Designing an antibody Fv against an Hpt domain

A tryptophan sits on a helix of the target, an Hpt domain-containing protein from an Anaerolineales bacterium, where both chains of the starting antibody meet it. All structures and outcomes here are computed predictions, and none has been checked by experiment.

Target: MTEIMQELTGIGDRTPDEPLDFGRLTQTLGNELVEQLPFLLGSLLDEVPVQMSQIGYAIKADAWPEGVRMAHGLKGTSRWFAADALELAALELEEACRVENLHAAERGLLKVKLEAARLREWLERYTAHS

Starting Fv: VH: EVQLVESGGGLVQPGGSLRLSCAASGLTLSDYYMRWVRQAPGKGLEWVSLIDGSGSTWYADSVKGRFIISRHNSKNILYLQMNSLRAEDTAVYFCAREGPRDIMDVWGQGTAVTVSA VL: DIQLTQSPSFLSASVGDRVTITCRASQGIIIFLAWYQQKPGRAPKLLIYAATKLQSGVPSRFSGSGSGTVFTLTISSLQPEDFATYYCQQFKYDPWTFGQGTKLEIK

In silico complex, binder last:
Amino acid sequence: MTEIMQELTGIGDRTPDEPLDFGRLTQTLGNELVEQLPFLLGSLLDEVPVQMSQIGYAIKADAWPEGVRMAHGLKGTSRWFAADALELAALELEEACRVENLHAAERGLLKVKLEAARLREWLERYTAHS
Amino acid sequence: EVQLVESGGGLVQPGGSLRLSCAASGLTLSDYYMRWVRQAPGKGLEWVSLIDGSGSTWYADSVKGRFIISRHNSKNILYLQMNSLRAEDTAVYFCAREGPRDIMDVWGQGTAVTVSA
Amino acid sequence: DIQLTQSPSFLSASVGDRVTITCRASQGIIIFLAWYQQKPGRAPKLLIYAATKLQSGVPSRFSGSGSGTVFTLTISSLQPEDFATYYCQQFKYDPWTFGQGTKLEIK
């Protein structure tokens, strides 16, 4: 049995490195939407590179309020899918934009990129075993 | 009990000004994104303005340059200063809290603004 | 801006009927759609959030479904207090936008 099957068999149970709290996701979305998870979470993840590019452009153009608003949206979306690590990265990015700290915003963008990649790998494994 | 109460609406001539107030109880305004939403008589809902906890503000294109959203933290009151009013600004104005789920979950009762000669 | 189009714009129905209101978004909004009820002279009241989640205190005869671009609000057995105008609202993209409304009247 693969390591992925072991990580996915415990609804409401998760490992320390899991990018998504599946138990809380199921409680939040309900079974009907969880059946659509590859489509819904896939749609979220497909948008992240575009959102990061838009935030990066806003920062370089000194449009910090635009960066705040876009990071806020990513944070909210991540929360709905119980993607705590991505949510935290988006929160840090939002705060960095609010205080107009370029270095913190660039670190936040890197964290968003990394956590989105972890979540995408999780989704690929989830979809492959469903 | 969480409550938002708008006031300051009334009848005003085109080109005039009004300041709307939204008094909050049971919540601290600076913890939330706060919004103004308006509804013209017999029409749908339209977003007007937004302020976040740090004081950053956003406006609908139809009101940019004429309306100013602001907040008095110690009084816990949200304001909408409306200048250069036009007939199309005639509406009931609601304040609303963007709650922890990023949705407008608490609304005030609304205050009516009529812009007429 | 995301355009939300509700259908029908006007609906006449009797107490006890099952009614369905559709909201279509001009682009995908995943699950980030809310439904509101508004009675004359009153503020909008949140019914459904995140496409399918029933707000606390809202009767179970209300339900929401859909994802992506097409969403529905269903009232399973219409009650006298349900005659109102219903709005969908997307909260995925700024600016947040509302549907034009569906007025539900007694037949």
């Amino acid at each position: 049995m693969t390591e992925i099957m072991q990580e996915l068999t415990g609804i409401g149970d998760r490992t320390p490195d899991e990018p998504l709290d599946f138990g809380r996701l199921t409680q939040t979305l309900g079974n009907e939407l969880v059946e659509q998870l590859p489509f819904l979470l896939g749609s979220l993840l497909d948008e992240v590179p575009v959102q990061m590019s838009q935030i990066g452009y806003a920062i370089k153009a000194d449009a910090w309020p635009e960066g705040v608003r876009m990071a806020h949206g990513l944070k909210g979306t991540s929360r709905w899918f119980a993607a705590d690590a991505l949510e935290l990265a988006a929160l840090e990015l939002e705060e960095a934009c609010r205080v107009e700290n370029l270095h913190a915003a660039e670190r936040g963008l890197l964290k968003v990129k990394l956590e989105a990649a972890r979540l995408r790998e999780w989704l690929e494994r989830y979809t492959a075993h469903s | 009990e969480v409550q938002l109460v708008e006031s300051g609406g009334g009848l005003v001539q085109p080109g005039g000004s009004l300041r709307l107030s939204c008094a909050a109880s049971g919540l601290t305004l600076s913890d939330y994104y706060m919004r103004w939403v308006r509804q013209a008589p017999g029409k749908g809902l339209e977003w007007v303005s937004l302020i976040d906890g740090s004081g950053s503000t956003w406006y609908a294109d139809s009101v940019k340059g004429r309306f100013i959203i602001s907040r008095h933290n110690s009084k816990n009151i949200l304001y909408l200063q409306m200048n250069s009013l036009r007939a199309e600004d005639t509406a009931v104005y609601f304040c609303a809290r963007e709650g922890p789920r990023d949705i407008m979950d608490v609304w005030g009762q609304g205050t009516a603004v009529t812009v007429s000669a | 801006d995301i355009q939300l189009t509700q259908s029908p714009s006007f609906l006449s129905a009797s107490v006890g009927d099952r009614v369905t209101i559709t909201c279509r978004a001009s682009q995908g909004i995943i699950i980030f759609l809310a439904w509101y009820q508004q009675k004359p002279g009153r503020a909008p009241k949140l019914l459904i959030y995140a496409a399918t989640k029933l707000q606390s205190g809202v009767p179970s005869r209300f339900s929401g479904s859909g994802s992506g671009t097409v969403f529905t609000l269903t009232i399973s057995s219409l009650q006298p207090e349900d005659f109102a105008t219903y709005y969908c609202q997307q909260f995925k993209y700024d600016p947040w936008t509302f549907g034009q409304g569906t007025k539900l009247e007694i037949k």

The prefixes H: and L: mark the binder's heavy and light chains, numbered sequentially rather than by an antibody scheme. Unprefixed residues, including that tryptophan, Trp80, belong to the target. Each variant is made from and compared with the incumbent, the best design so far.

1. Q: What do L:Ile30→Val and L:Phe32→Tyr do together? A: They are predicted to be very harmful, so the starting design stays. L:Ile30 lies against Leu40, Ser43, Leu44 and Phe81, and L:Phe32 against Thr77, Trp80 and Phe81. The variant cannot be placed reliably. A shorter side chain or an added hydroxyl may suit this largely nonpolar patch poorly.

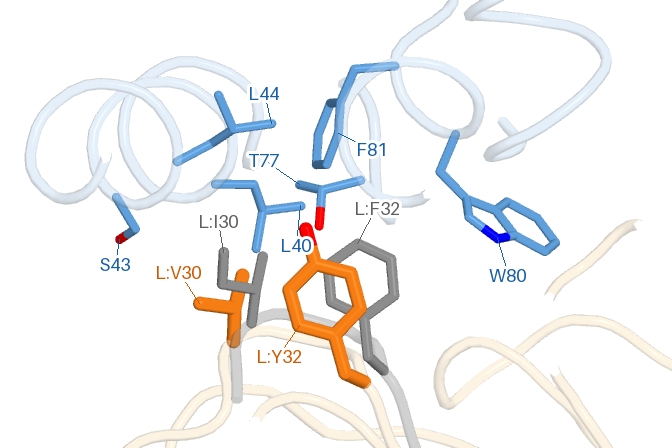
L:Ile30→Val and L:Phe32→Tyr laid onto the earlier pose near Leu40, Leu44 and Trp80, with old side chains gray, new ones orange and target residues blue. Dashes in these pictures mark polar contacts in a single prediction; a bond that most other predictions lack is treated as absent in the text.

2. Q: How do H:Ser54→Gly, H:Asp102→Glu and L:Tyr49→Phe fare? A: The trio is predicted to be harmless but brings no gain, and is not kept. H:Glu102 preserves the Arg79 salt bridge and adds a hydrogen bond to His72, while L:Phe49 still meets Trp80. H:Gly54 only grazes Arg98, which also loses its hydrogen bond with H:Tyr33. Small gains and losses may cancel.

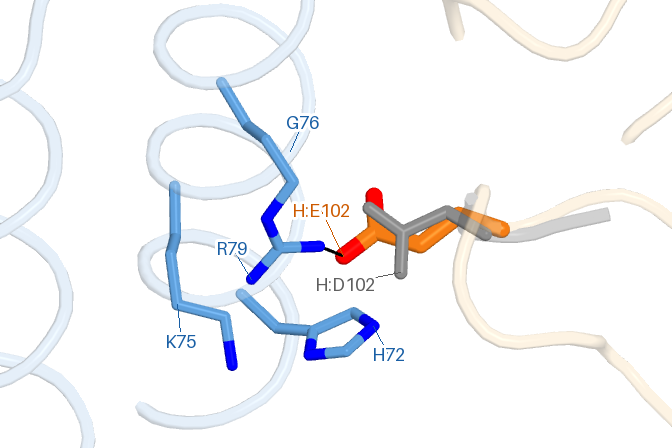
H:Asp102→Glu beside His72, Lys75, Gly76 and Arg79.

3. Q: What follows from L:Ile30→Leu with L:Tyr93→Leu? A: This is predicted to be harmful, and the incumbent stands. L:Leu30 keeps Leu40 and Leu44 but lets go of Ser43 and Phe81. L:Leu93 has no hydroxyl to replace the tyrosine's hydrogen bond to Glu47 and finds no lasting partner. Either edit could be responsible.

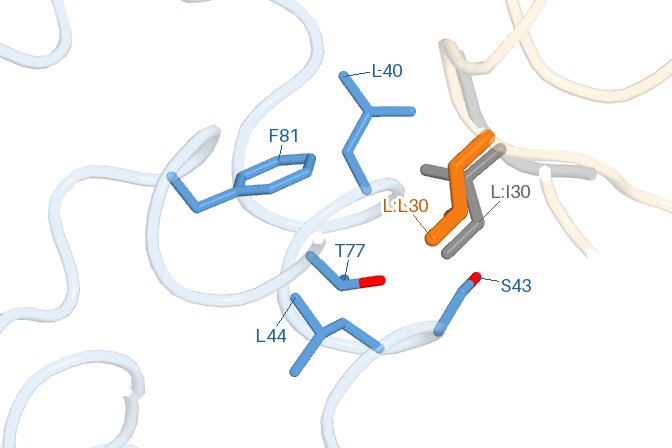
L:Ile30→Leu among Leu40, Ser43, Leu44 and Phe81.

4. Q: What about H:Trp58→Glu and L:Asp94→Gln? A: Predicted to be very harmful, the pair is dropped. In the incumbent, H:Trp58 rests on Pro65 and Arg69, and L:Asp94 forms a salt bridge with that arginine. No dependable arrangement emerges for the variant, but a new acid apparently cannot replace both the ring and the original charge.

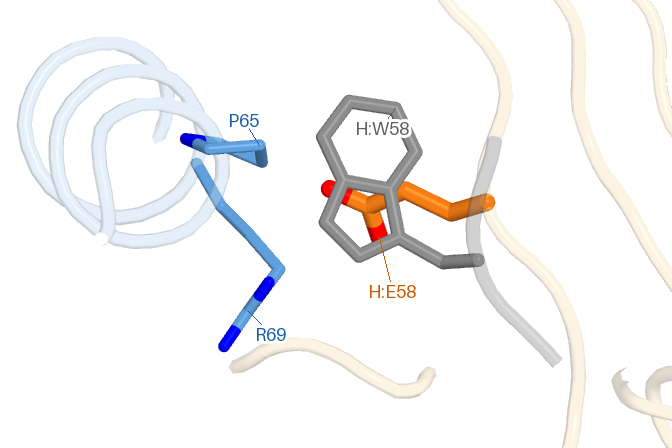
H:Trp58→Glu with Pro65 and Arg69.

5. Q: What is the effect of H:Tyr33→Trp, H:Arg101→Tyr and H:Asp102→Leu? A: They are predicted to be very helpful, and all three enter the incumbent. H:Trp33 gives up hydrogen bonds to Glu94 and Arg98 and spreads across Val68, Arg69 and His72. H:Tyr101 keeps the Trp80 contact, adding a backbone hydrogen bond there and contact with Arg79. H:Leu102 trades the Arg79 salt bridge for a seat against His72 and Gly76. Elsewhere, H:Ile103 reaches Trp80 and L:Ile30 loses Phe81. Close packing seems to outweigh the lost polar bonds, though no single edit can take the credit.

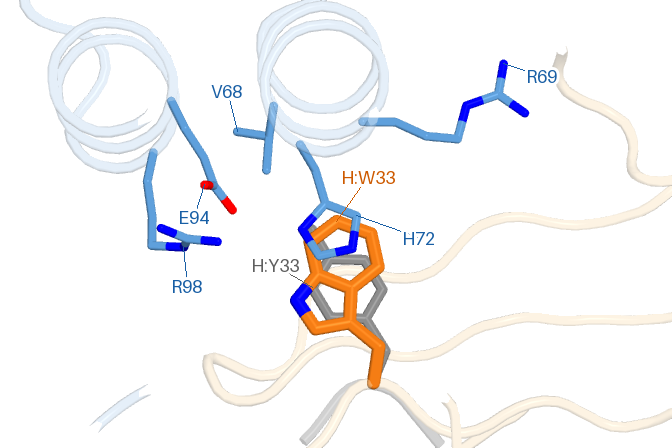
H:Tyr33→Trp near Val68, Arg69, His72, Glu94 and Arg98.

6. Q: How does a variant with H:Tyr101→Leu and L:Phe91→Tyr compare? A: It is predicted to be very harmful and is set aside. H:Leu101 retains Arg79, Trp80 and the backbone hydrogen bond, and either ring at L:91 only brushes Trp80. H:Ile103 loses Trp80, but the contacts hardly explain so large a drop.

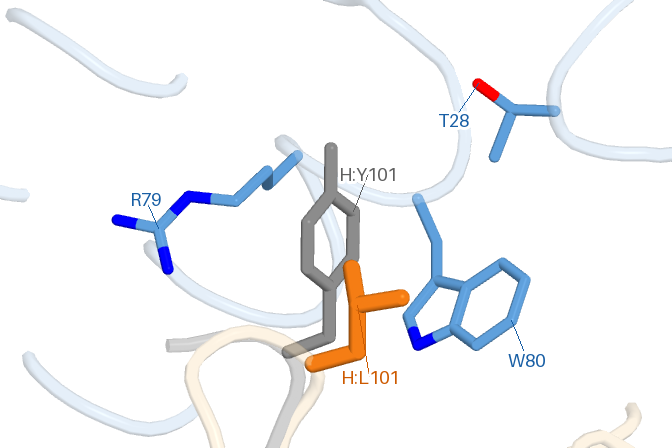
H:Tyr101→Leu beside Thr28, Arg79 and Trp80.

7. Q: What happens with L:Phe32→Met and L:Ala50→Ser? A: The incumbent stays, as these edits are predicted to be very harmful. L:Phe32 spans Thr77, Trp80 and Phe81, whereas methionine reaches only Trp80. L:Ser50 still touches Trp80, but H:Ile103 no longer does. The cost plausibly comes from losing a flat ring among aromatic neighbours, placing a hydroxyl there, or both.

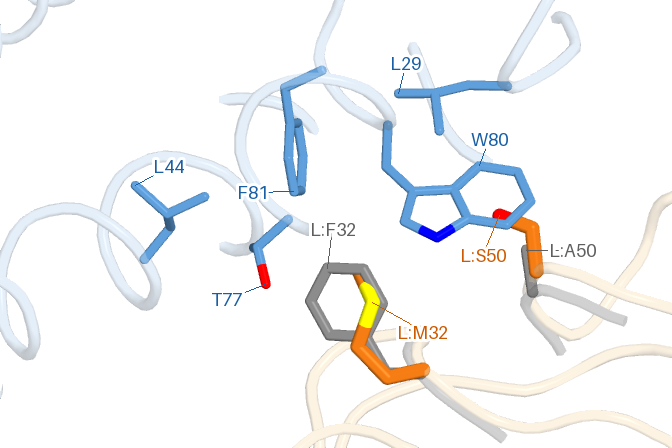
L:Phe32→Met and L:Ala50→Ser near Thr77, Trp80 and Phe81.

8. Q: Where do H:Ile103→Met and L:Tyr93→Arg lead? A: They are predicted to be harmless, leaving the design about level, and are not adopted. H:Met103 meets Trp80 as isoleucine does, and L:Lys53 picks up Leu29. L:Arg93 abandons the hydrogen bond to Glu47 and just skims Gln54, which suggests that this bond is dispensable or readily offset.

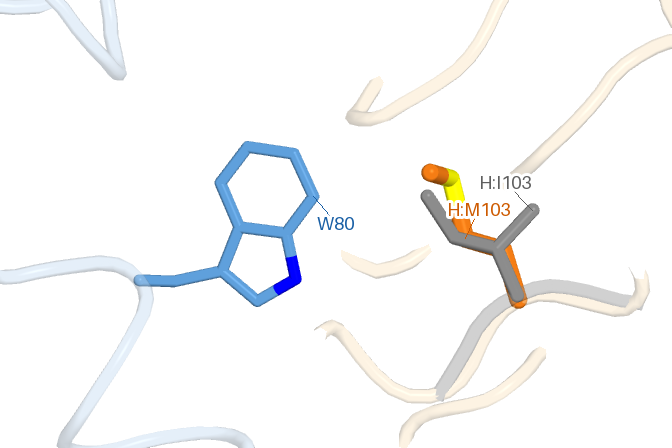
H:Ile103→Met next to Trp80.

9. Q: What comes of H:Trp58→Asn plus L:Ile31→Thr? A: The combination is predicted to be very harmful and is discarded. H:Trp58 covers Pro65, Val68 and Arg69 and hydrogen bonds to the Pro65 backbone, while asparagine keeps only Arg69. L:Thr31 holds Leu33 and Leu40 but loses Phe81. The polar links from H:Asp52 and H:Ser54 to Arg98 also go, as does the backbone bond between H:Tyr101 and Trp80. Smaller polar side chains probably leave both patches underfilled.

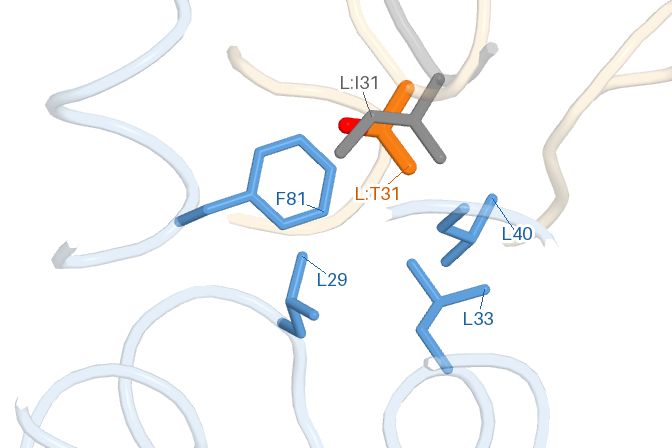
L:Ile31→Thr among Leu29, Leu33, Leu40 and Phe81.

10. Q: What do L:Ile31→Met and L:Thr52→Val bring? A: Together they are predicted to be helpful, and the variant becomes the incumbent. L:Met31 retains Leu33, Leu40 and Phe81 and extends to Trp80, while L:Val52 adds Glu32 to its Leu33 contact. H:Ser54 loses packing against Arg98, and L:Phe32 against Phe81. Methionine's flexible reach and valine's nonpolar surface may both suit this leucine-rich patch.

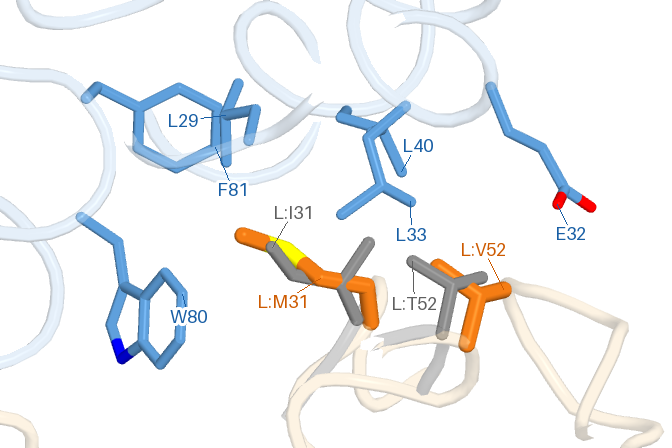
L:Ile31→Met and L:Thr52→Val near Glu32, Leu33, Leu40, Trp80 and Phe81.

11. Q: How do L:Ile30→Phe and L:Met31→Ile turn out? A: They are predicted to be very harmful, and neither is kept. L:Phe30 leaves Leu40 and Leu44 to lie against Ser43 and Glu47, and L:Ile31 misses Trp80 and Phe81. L:Val52 loses Glu32, and L:Ser67 its hydrogen bond to Gln36. Since L:Ile31 reaches Phe81 in earlier designs, the bulky ring may be displacing the loop.

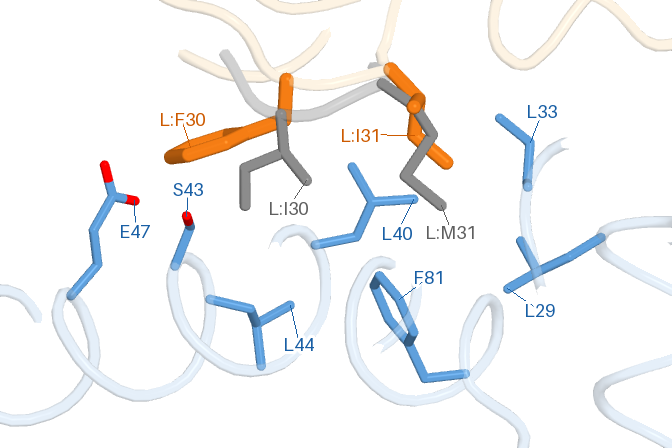
L:Ile30→Phe and L:Met31→Ile with Leu40, Ser43, Leu44, Glu47 and Phe81.

12. Q: What results from H:Trp33→Tyr and H:Leu102→Ser? A: The pair is predicted to be harmful, so the incumbent holds. H:Tyr33 hydrogen bonds to His72 and Glu94 but no longer covers Val68 and Arg69. H:Ser102 scarcely reaches Gly76, where the leucine rests, although L:Lys92 gains Thr77. The new polar bonds seem not to repay the lost packing.

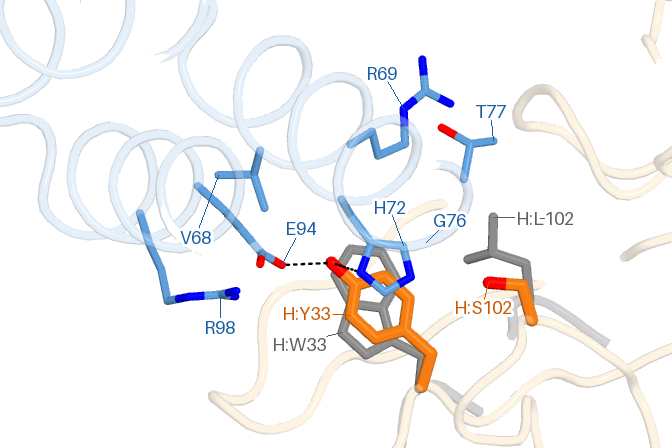
H:Trp33→Tyr and H:Leu102→Ser near Val68, Arg69, His72, Gly76 and Glu94.

13. Q: What if H:Ser56→Glu accompanies H:Glu98→Ser? A: That is predicted to be very harmful, and both edits are dropped. In the incumbent, H:Ser56 sits at the fringe of Arg98, while H:Glu98 contacts and hydrogen bonds to His72. The variant's placement is too uncertain to read. Losing the histidine's partner is a plausible cause, but the new acid may contribute.

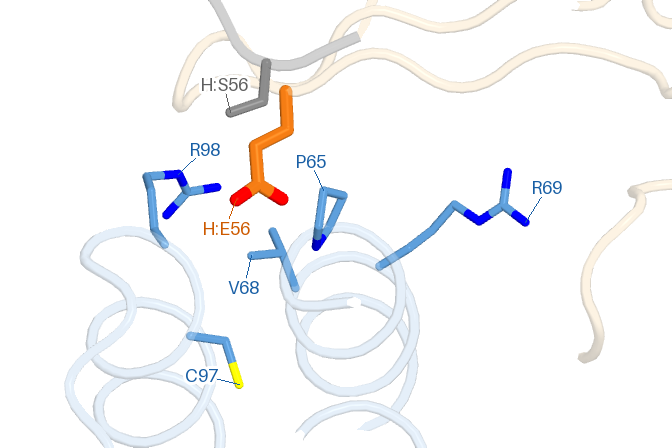
H:Ser56→Glu laid onto the earlier pose near Pro65, Val68 and Arg98.

14. Q: How does the design respond to H:Leu102→Arg, H:Ile103→Leu and L:Tyr93→Gly? A: The set is predicted to be very harmful and goes no further. H:Arg102 still touches Gly76, but H:Leu103 loses Trp80 and L:Gly93 loses Glu47. The binder shifts: H:Trp33 moves from Val68 and Arg69 to Lys75 and Arg79, and H:Asp52 switches its salt bridge from Arg98 to Lys75. Perhaps the long, charged arginine does not fit the original arrangement.

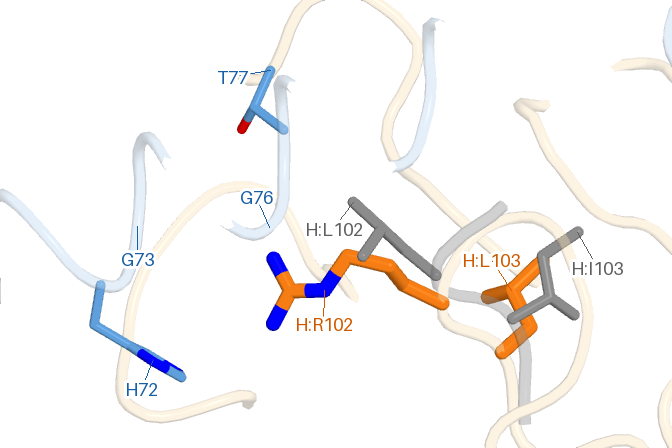
H:Leu102→Arg and H:Ile103→Leu near His72, Gly73, Gly76 and Thr77, with the old binder laid onto the new pose.

15. Q: What do H:Tyr101→Phe and L:Phe32→Asn change? A: The variant is predicted to be very harmful, leaving the incumbent in place. H:Phe101 stays against Arg79 and Trp80 but loses Thr28 and the backbone hydrogen bond. L:Asn32 hydrogen bonds to Thr77 but gives up Trp80, and L:Val52 loses Glu32. A less complete enclosure of the tryptophan may be the reason.

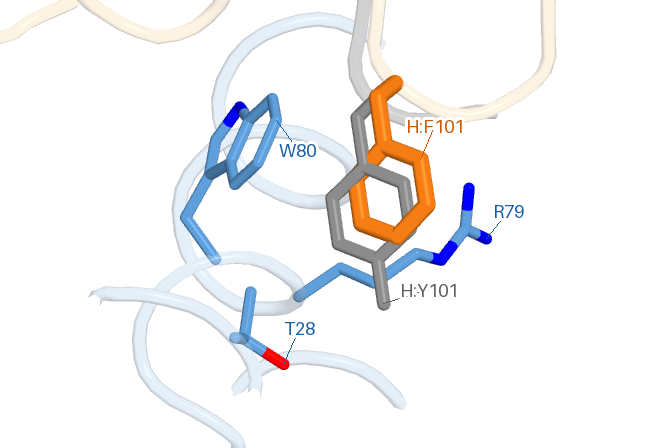
H:Tyr101→Phe beside Thr28, Arg79 and Trp80.

16. Q: What is the outcome of H:Ser54→Asp and H:Leu102→Val? A: These are predicted to be very harmful and are not retained. H:Asp54 turns a hydrogen bond with Arg98 into a salt bridge, but brings its negative charge near Glu95. H:Val102 still meets Gly76, while H:Ile103 loses Trp80. Repulsion, a loop disturbed by the shorter valine, or both could be responsible.

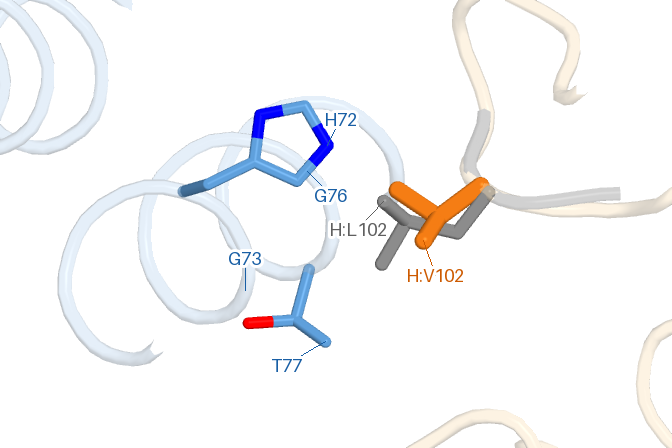
H:Leu102→Val with His72, Gly73, Gly76 and Thr77.

The best design overall is variant 10, predicted to be far better than the start. It carries H:Tyr33→Trp, H:Arg101→Tyr, H:Asp102→Leu, L:Ile31→Met and L:Thr52→Val.

Final Fv: VH: EVQLVESGGGLVQPGGSLRLSCAASGLTLSDYWMRWVRQAPGKGLEWVSLIDGSGSTWYADSVKGRFIISRHNSKNILYLQMNSLRAEDTAVYFCAREGPYLIMDVWGQGTAVTVSA VL: DIQLTQSPSFLSASVGDRVTITCRASQGIIMFLAWYQQKPGRAPKLLIYAAVKLQSGVPSRFSGSGSGTVFTLTISSLQPEDFATYYCQQFKYDPWTFGQGTKLEIK

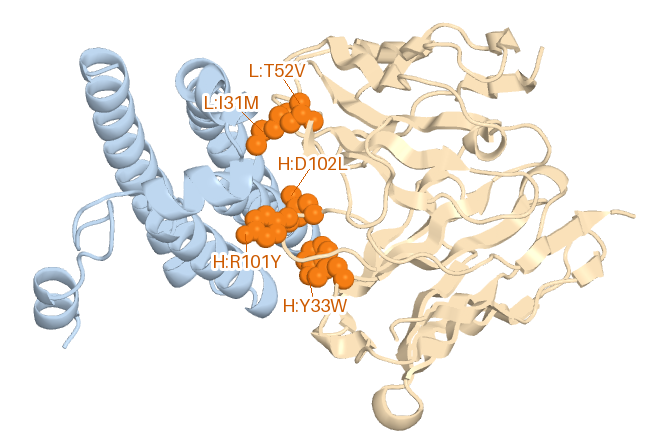
The final complex, with the target pale blue, the binder pale orange and side chains that differ from the start as orange spheres.

The predictions favor surrounding Trp80 with aromatic and nonpolar side chains: rings at H:101, L:32 and L:49, alanine at L:50, and isoleucine or methionine at H:103. The patch around Leu33, Leu40 and Leu44 is best served by L:Ile30, L:Met31 and L:Val52. From Pro65 to Gly76, the preference is for broad tryptophans at H:33 and H:58 and a leucine at H:102 over the glycine. The favored design also keeps the acids H:Asp52, H:Glu98 and L:Asp94 opposite Arg98, His72 and Arg69 respectively, and L:Lys92 opposite Glu47.

Because the edits come in groups, each positional preference is an inference. With that caution, the predictions argue against replacing the rings at H:58 and L:32, altering the shape of L:Ile30, H:Tyr101 or H:Leu102, placing an acid near Glu95, or giving up broad packing to gain a hydrogen bond.